Editing an antibody Fv against PRTRC system protein C

A helix-borne histidine, able both to hydrogen-bond and to offer a flat ring for packing, marks the site on PRTRC system protein C from Tenacibaculum sp. MAR_2009_124. Around it lie hydrophobic, amide and acidic side chains.

Target sequence: MKIDQIKRNFCFVNGSEKITLDDINPTLSNEDILNHFSNLYPELTTAKIVDLGFVDGENKIEFRTIAGTKG

Starting antibody Fv: VH: QVQLQQSDAELVKPGASVKISCKASGYNVIQKPLHWVKQKPEQGLEWIGYIWMLFGTAKYNEKFKGKATLTADKSSSTAYMQLNSLTSEDSAVYFCKMYPLGYWGQGTTLTVSS VL: DIVMTQSQKFMSTSLGNRVSVTCKASQNVKLLVAWFQQKPGQSPKTLIYSANIRHSGVPDRFTGSGSGTDFTLTINNVQSEDLAEYFCQQAFGLPFTFGGGTKLEIK

Structure prediction before any mutation:
């Protein structure tokens, strides 16, 4: 194993919908990923990064909005 | 895999309007923004805007506000771009595409001719 | 708006050679650059996204590199089917913008 990158899984919740987001480059920080997707999903502009831990071989990361904190 | 199928080429007169469609198929296509891009002959590419089909929300390049209107029918996974008050400057090939993975439609040629 | 500059509009090469297409952003766009190939009469095809990630089905001879403001698409062992126009695009900030294109020809 030459380079060991932990696979990340990004998501956010909008109403009852869970939106999954691609890890477009594993060398980008979580903040860079969030900033990028804020261009495409405006509700993410005020989101917080919540690291939900390691599940099934992936690091689960939620971009949590005010709506997401209710769900 | 995502596939994008666009409507056929259009020949229209100046002053008219046209509506170009882009039908998306694949996993979770309505959750991803669908983008529209303009290409004039022998010229570069211009980003028009995107629509998030799931919620019907759109964002536009300022250069195309008032010219283009983006809508969607999420039940058919089909996005639409209406172009208004057509002039010869609107003659171009128009593409839909999915970002970030970059699947492109086949293009729709619009010819505005007097 | 972020300007993407492809300083070489035309490039000529021979089969089997290595060529590099360059793209310069007017500001730091981190890794958020994609490369497209467009053959005459066809829609663009994505080769590289996020500066250096090869899109599914793209041959290994296409590689992307760079970060910040300077980006390169390298084509190793050029094949006849590589005759096309190549565009870069930044996805760092709205509006997303494209380079002017580089046409690759074979001598």
């Amino acid at each position: 194993m030459k380079i060991d990158q932990i696979k990340r899984n990004f998501c956010f919740v909008n109403g009852s919908e869970k939106i999954t987001l691609d890890d477009i480059n594993p060398t980008l920080s979580n903040e860079d990923i969030l900033n990028h997707f804020s261009n495409l999903y405006p509700e993410l502009t005020t989101a917080k990064i919540v690291d939900l831990g390691f599940v099934d071989g992936e690091n689960k990361i939620e971009f949590r909005t005010i709506a997401g904190t209710k769900g | 895999q995502v596939q994008l199928q666009q409507s056929d080429a259009e020949l229209v007169k100046p002053g008219a309007s046209v509506k170009i469609s882009c039908k998306a198929s694949g996993y979770n296509v309505i959750q991803k923004p669908l983008h529209w891009v303009k290409q004039k002959p022998e010229q570069g590419l211009e980003w028009i805007g995107y629509i998030w089909m799931l919620f019907g929300t759109a964002k536009y390049n300022e250069k195309f506000k008032g010219k283009a209107t983006l809508t969607a029918d999420k039940s058919s996974s089909t996005a639409y771009m209406q172009l208004n008050s057509l002039t010869s400057e609107d003659s171009a090939v128009y593409f839909c595409k999915m970002y970030p993975l970059g699947y492109w439609g086949q293009g729709t040629t619009l010819t505005v001719s007097s | 708006d972020i300007v993407m500059t492809q300083s070489q509009k035309f490039m000529s090469t021979s089969l089997g050679n290595r060529v590099s297409v360059t793209c310069k952003a007017s500001q730091n766009v981190k890794l958020l650059v994609a490369w497209f190939q467009q053959k005459p009469g066809q829609s663009p095809k994505t080769l590289i996204y996020s500066a250096n990630i090869r899109h599914s089905g793209v041959p290994d001879r296409f590689t992307g590199s760079g970060s910040g403001t300077d980006f390169t698409l390298t084509i190793n062992n050029v094949q006849s089917e590589d005759l096309a126009e190549y565009f870069c695009q930044q996805a760092f900030g709205l509006p997303f913008t494209f380079g002017g294109g580089t046409k690759l020809e074979i001598k």

Every structure and outcome here comes from a computer prediction, with no binding measured. The prefixes H: and L: mark the binder's heavy and light chains, and target residues have no prefix. Numbering runs sequentially along each chain and follows no antibody scheme.

1. Problem: L:S50, in CDR-L2, hydrogen-bonds to the I24 backbone and rests against N25, bonding to it through its own backbone. What does L:S50Y do? Solution: It brings a large predicted loss. The binder can no longer be placed reliably, perhaps because a tyrosine ring cannot fit where serine approaches the target loop so closely.

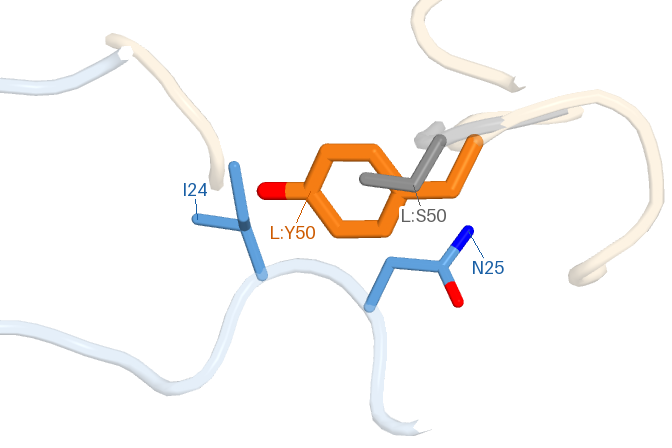
L:S50Y beside I24 and N25, with the old side chain in gray, the new one in orange and target residues in blue. Throughout, dashed lines are the polar contacts of just the one model drawn; only those that persist from model to model count as bonds in the text.

2. Problem: L:L32, in CDR-L1, lies against H36. How does L:L32P fare? Solution: It scores far below the starting design. No dependable binding arrangement emerges. Proline probably gives up the leucine's cover of the histidine and may also distort the loop.

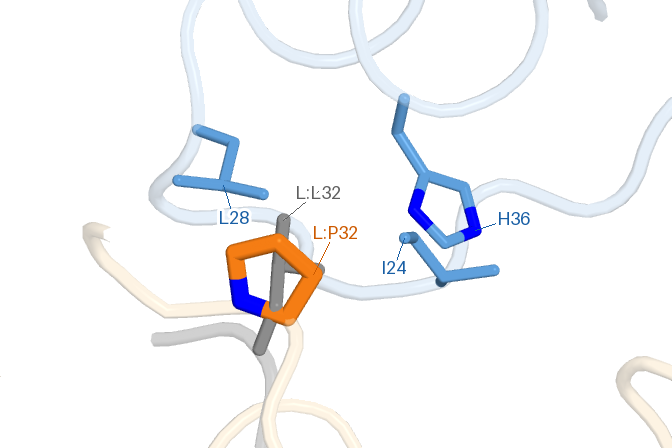
L:L32P with target residues I24, L28 and H36.

3. Problem: H:P100, in CDR-H3, sits against D22 and I24. What follows from H:P100I? Solution: The predicted effect is negative. The complex is too uncertain for new contacts to be read. Isoleucine is also nonpolar, so proline's compact shape or its restraint of the backbone may be what matters.

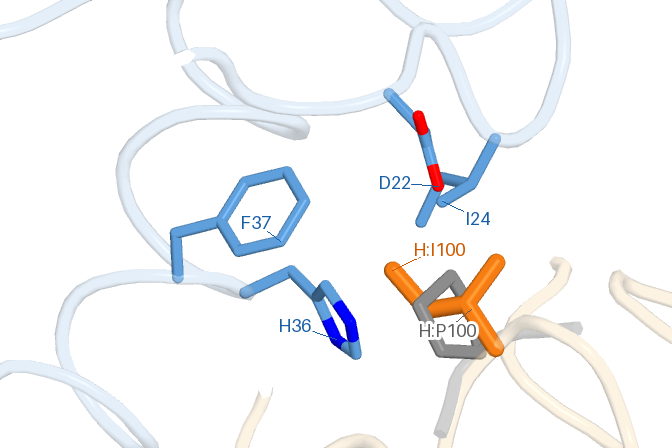
H:P100I with target residues D22, I24, H36 and F37.

4. Problem: In CDR-H1, H:N28 only grazes T20, while H:P33 nestles against L40 and Y41. What is the effect of H:N28S + H:P33F? Solution: The pair gives a large predicted loss, and the binder's position becomes uncertain. Crowding by phenylalanine is plausible, but neither edit is tested alone.

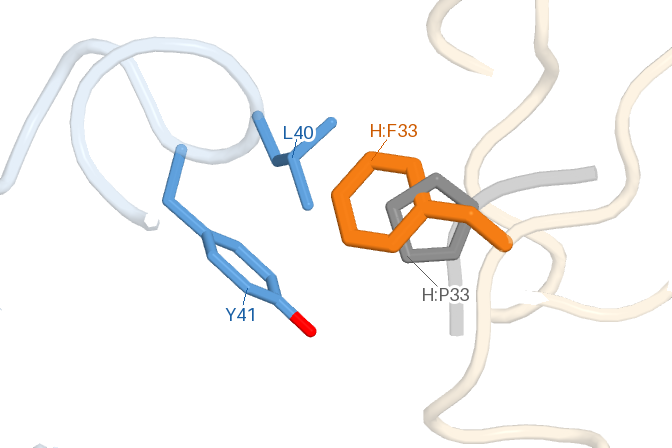
H:P33F with target residues L40 and Y41.

5. Problem: H:K32, in CDR-H1, brushes T20, D22 and Y41, and L:L31, in CDR-L1, leans on L28. How does H:K32Y + L:L31K compare? Solution: It scores far below the starting design, with no trustworthy placement. A charged lysine may be a poor partner for L28, though the new tyrosine could also be responsible.

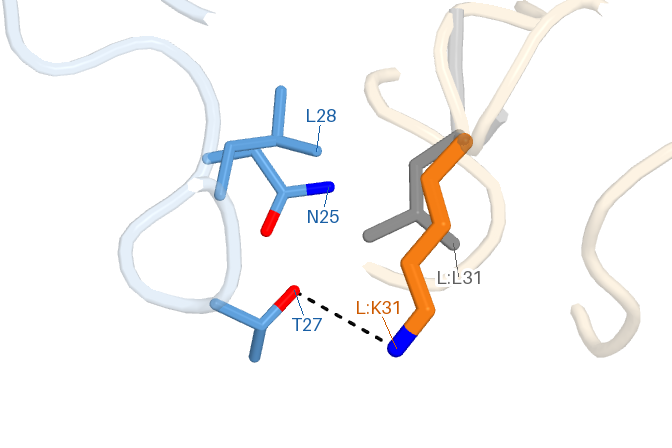
L:L31K with target residues N25, T27 and L28.

6. Problem: L:F96, in CDR-L3, sets its ring against L40. What happens with L:F96D? Solution: The result is a predicted loss. Aspartate finds no lasting partner, although elsewhere H:F55 gains contact with E17. A short, charged side chain probably cannot replace a nonpolar ring next to leucine.

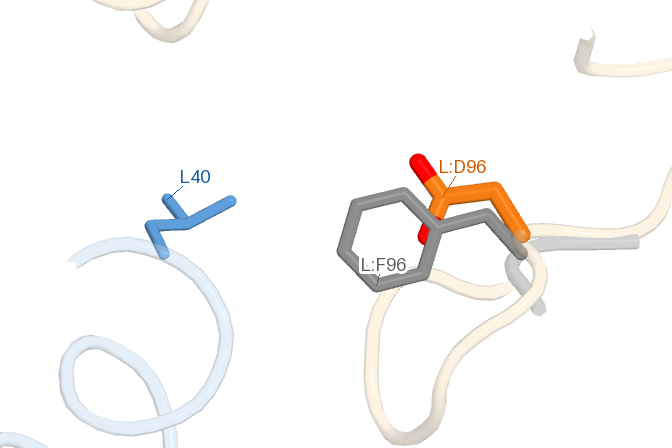
L:F96D with target residue L40.

7. Problem: The framework residue L:Y49 rests on I24, and L:A91, in CDR-L3, hydrogen-bonds to H36 through its backbone. What does L:Y49I + L:A91T do? Solution: It yields a predicted gain, and both edits are carried forward in the best design so far. L:I49 only skims I24, L:T91 keeps the backbone bond, and H:K32 gains a hydrogen bond to the T20 backbone. The binder may settle a little differently, but the credit cannot be assigned to either edit.

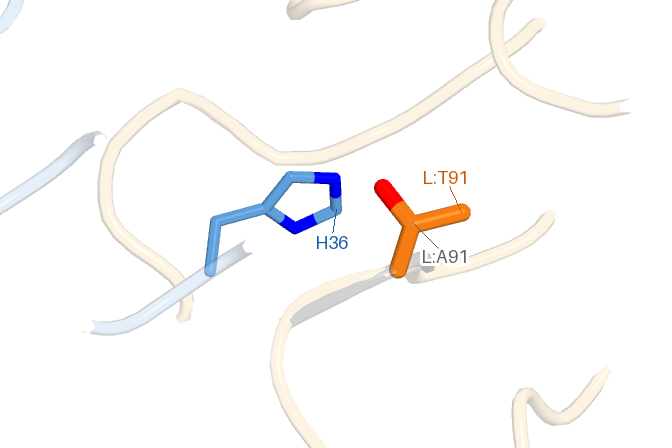
L:A91T with target residue H36.

8. Problem: H:Y99, in CDR-H3, hydrogen-bonds to H36 and presses against both H36 and L40. How does H:Y99N fare? Solution: The predicted effect is strongly negative. Asparagine holds no steady contact, and the bonds from H:Q31 and H:K32 to the K18 and T20 backbones disappear. It likely lacks the reach and flat surface that let tyrosine bond and pack at once.

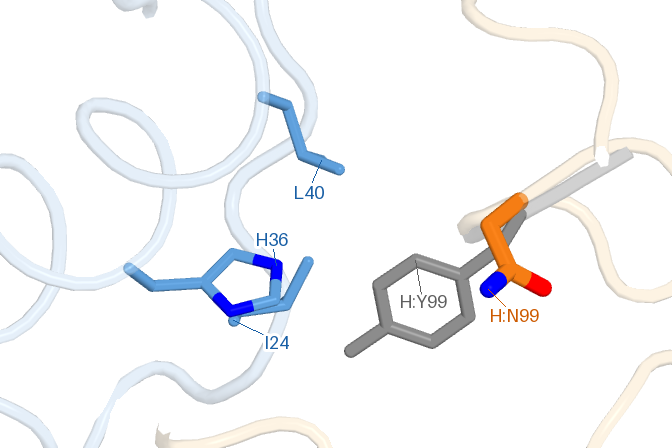
H:Y99N with target residues I24, H36 and L40.

9. Problem: L:F96 now contacts N39 as well as L40. What comes of L:F96H? Solution: It scores below the best design so far. Histidine only brushes L40, and H:P33 loses its contact with that leucine. Together with trial 6, this suggests that the position needs hydrophobic bulk, which a smaller, polar ring does not supply.

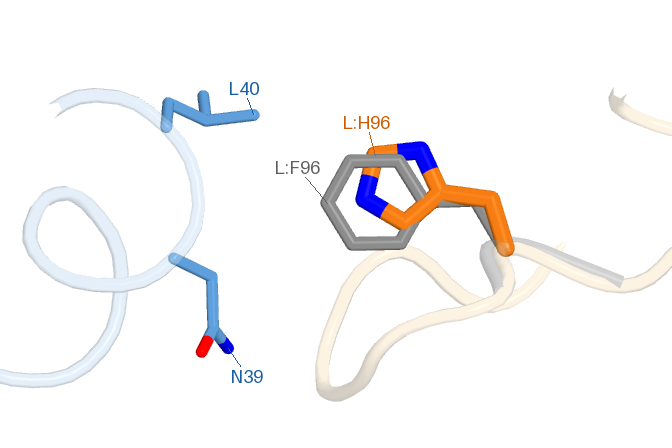
L:F96H with target residues N39 and L40.

10. Problem: L:N52, in CDR-L2, hydrogen-bonds to N25. What is the effect of L:N52S? Solution: There is a predicted loss. Serine makes only marginal contact with N25, and the bond is gone. Although still polar, it is probably too short to stand in for the amide.

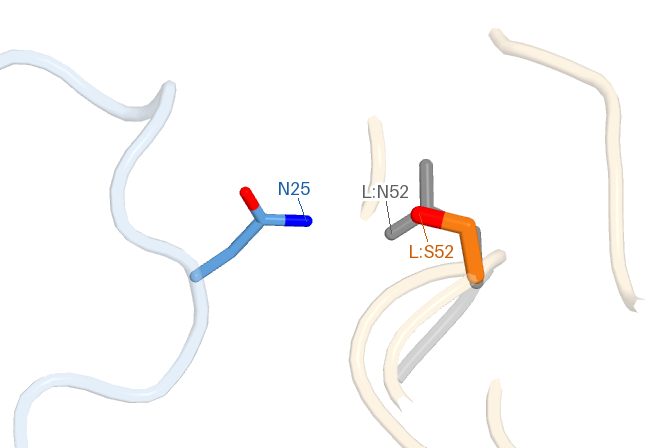
L:N52S with target residue N25.

11. Problem: L:I53, also in CDR-L2, lies against N25. How does L:I53E compare? Solution: The predicted effect is negative. Glutamate still lies against N25, so the contacts do not explain the result. One possibility is the cost of partly shielding a charge from water.

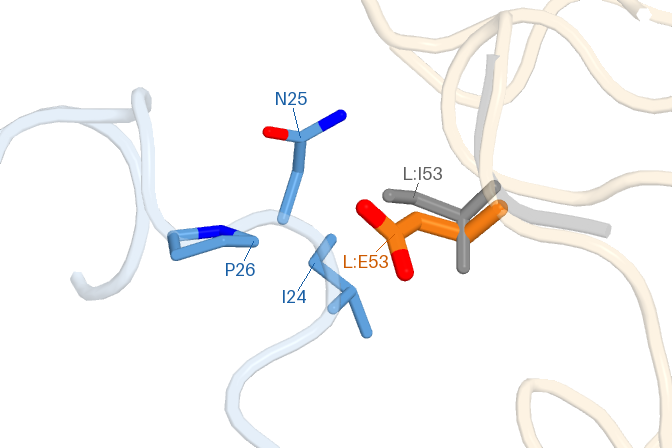
L:I53E with target residues I24, N25 and P26.

12. Problem: H:Y99 engages H36 and L40, while H:L101, in the same loop, just reaches D22. What follows from H:Y99R + H:L101R? Solution: The pair scores below the best design so far. Neither arginine settles on the target, despite the acidic D22 nearby. H:Q31 loses its K18 backbone bond and I19 contact, and H:K32 loses its T20 backbone bond, while new hydrogen bonds join H:Q31 to E17 and L:S50 to N25. Removing the tyrosine may contribute, as in trial 8, but the edits are not separated.

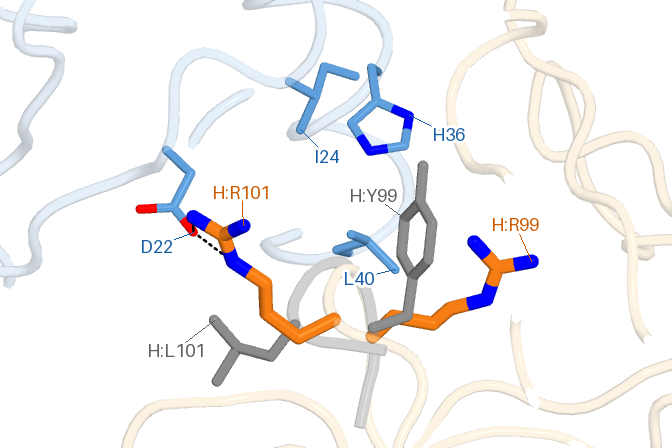
H:Y99R + H:L101R with target residues D22, I24, H36 and L40.

13. Problem: L:L31 leans on L28, and L:N52 bonds to N25. What does L:L31A + L:N52S do? Solution: It causes a large predicted loss. Alanine only grazes N25 and L28, and serine scarcely meets N25. L:L32 picks up L28, but L:I53 slips off N25 and H:Q31 loses its K18 backbone bond. L:N52S alone costs less in trial 10, suggesting that shortening the leucine adds to the damage.

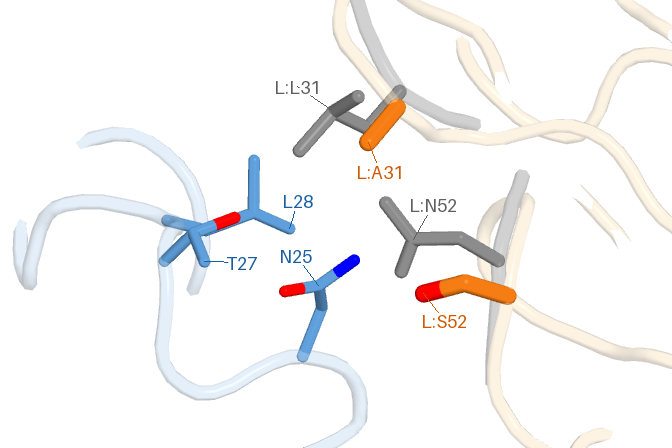
L:L31A + L:N52S with target residues N25, T27 and L28.

14. Problem: L:L94, in CDR-L3, rests against N39. How does L:L94P fare? Solution: It scores below the best design so far. Proline keeps that contact, but packing is lost between H:P33 and L40, H:Y50 and N39, and L:K30 and D32. A stiffer loop may shift how both chains sit.

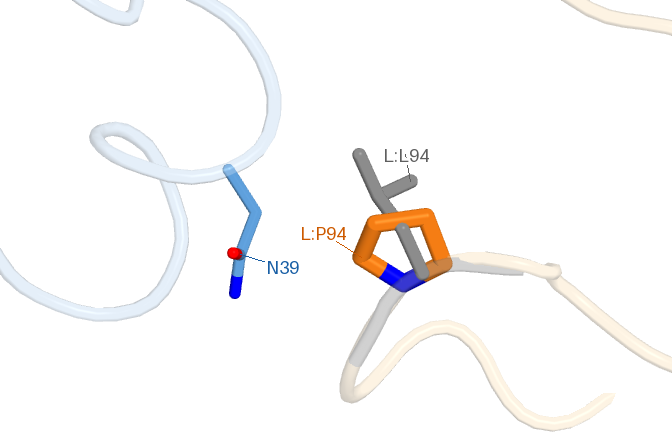
L:L94P with target residue N39.

15. Problem: H:W52, in CDR-H2, spreads across F12, I19, Y41 and E43. What happens with H:W52R? Solution: The predicted effect is positive, and the edit joins the best design so far. Arginine stays against Y41 and forms a salt bridge with E43. That charge pairing appears to outweigh the lost contacts with F12 and I19, and the one between H:P33 and L40.

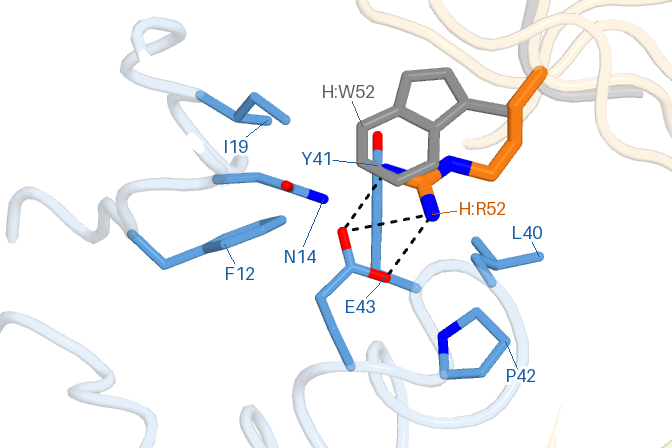
H:W52R with target residues including F12, I19, Y41 and E43.

16. Problem: H:P33 now sits against Y41, and L:F92, in CDR-L3, hydrogen-bonds to N39 through its backbone. What is the effect of H:P33R + L:F92I? Solution: A large predicted loss follows, with no reliable arrangement of the complex. As in trial 4, a bulky replacement may not fit the proline's space, though both trials include a second edit.

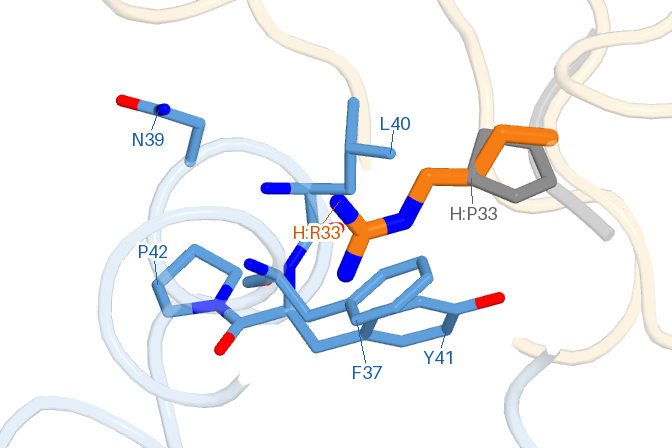
H:P33R, overlaid on the earlier design's pose, with target residues including N39, L40 and Y41.

17. Problem: L:L31 makes a leucine-to-leucine contact with L28. What does L:L31A do by itself? Solution: It gives a predicted loss. Alanine makes only glancing contact with N25 and L28, so its methyl group seems too small to cover this hydrophobic spot.

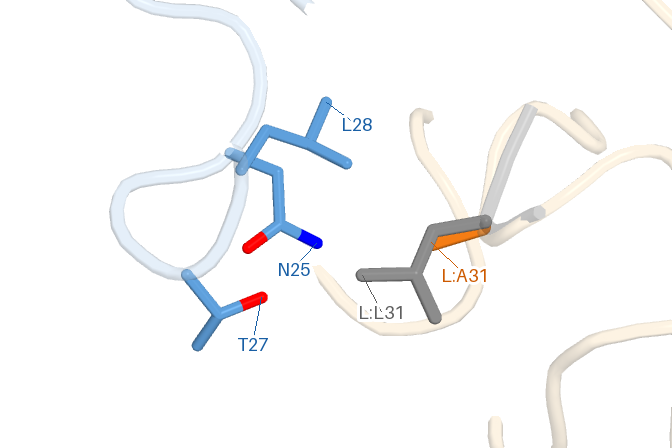
L:L31A with target residues N25, T27 and L28.

18. Problem: L:L31 rests on L28, and the L:T91 backbone bonds to H36. How does L:L31Y + L:T91H compare? Solution: It scores far below the best design so far. Tyrosine hardly meets L28, and although L:H91 keeps the backbone bond, L:L32 loses H36 and L:F96 loses N39. Either larger side chain could be displacing its neighbors.

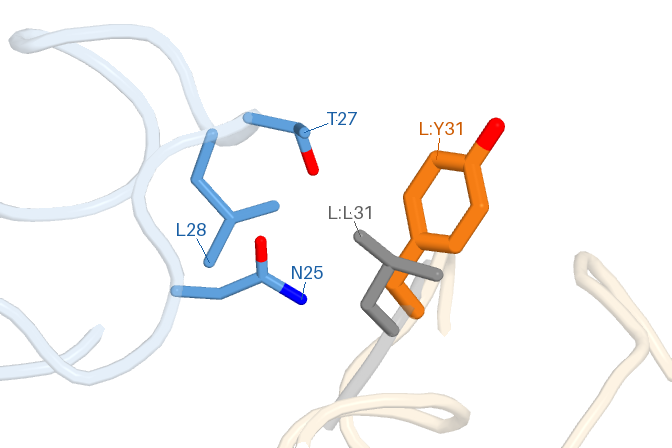
L:L31Y with target residues N25, T27 and L28.

The best design overall comes from trial 15 and carries L:Y49I + L:A91T + H:W52R. It scores far above the starting design, and its interface is predicted with moderate confidence.

Final sequence: VH: QVQLQQSDAELVKPGASVKISCKASGYNVIQKPLHWVKQKPEQGLEWIGYIRMLFGTAKYNEKFKGKATLTADKSSSTAYMQLNSLTSEDSAVYFCKMYPLGYWGQGTTLTVSS VL: DIVMTQSQKFMSTSLGNRVSVTCKASQNVKLLVAWFQQKPGQSPKTLIISANIRHSGVPDRFTGSGSGTDFTLTINNVQSEDLAEYFCQQTFGLPFTFGGGTKLEIK

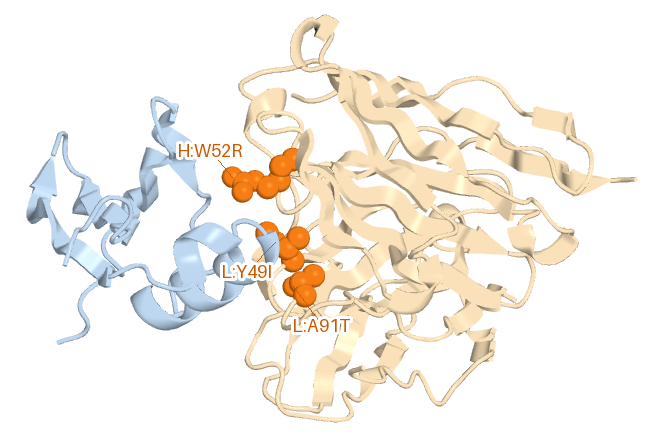
The whole final complex, with the target in pale blue, the binder in pale orange and the side chains that differ from the start as orange spheres.

At the helical residues H36 and L40, the predictions favor aromatic side chains: H:Y99, which both packs and hydrogen-bonds, and the nonpolar L:F96. Beside Y41 and E43, they prefer the long, positively charged H:R52 to tryptophan. Along the loop from D22 to L28, they favor the compact H:P100, the small L:S50, the amide of L:N52, and the medium-sized aliphatic L:I53 and L:L31. L:I49 and L:T91 are supported only as a pair, and the case for keeping H:P33 also rests on paired edits. The modelled bonds from H:Q31 and H:K32 to the target's strand backbone look worth preserving.

The predictions argue against bulk at L:S50, proline in place of L:L32 or L:L94, acidic residues at L:I53 or L:F96, and shorter side chains at H:Y99, L:L31 or L:N52.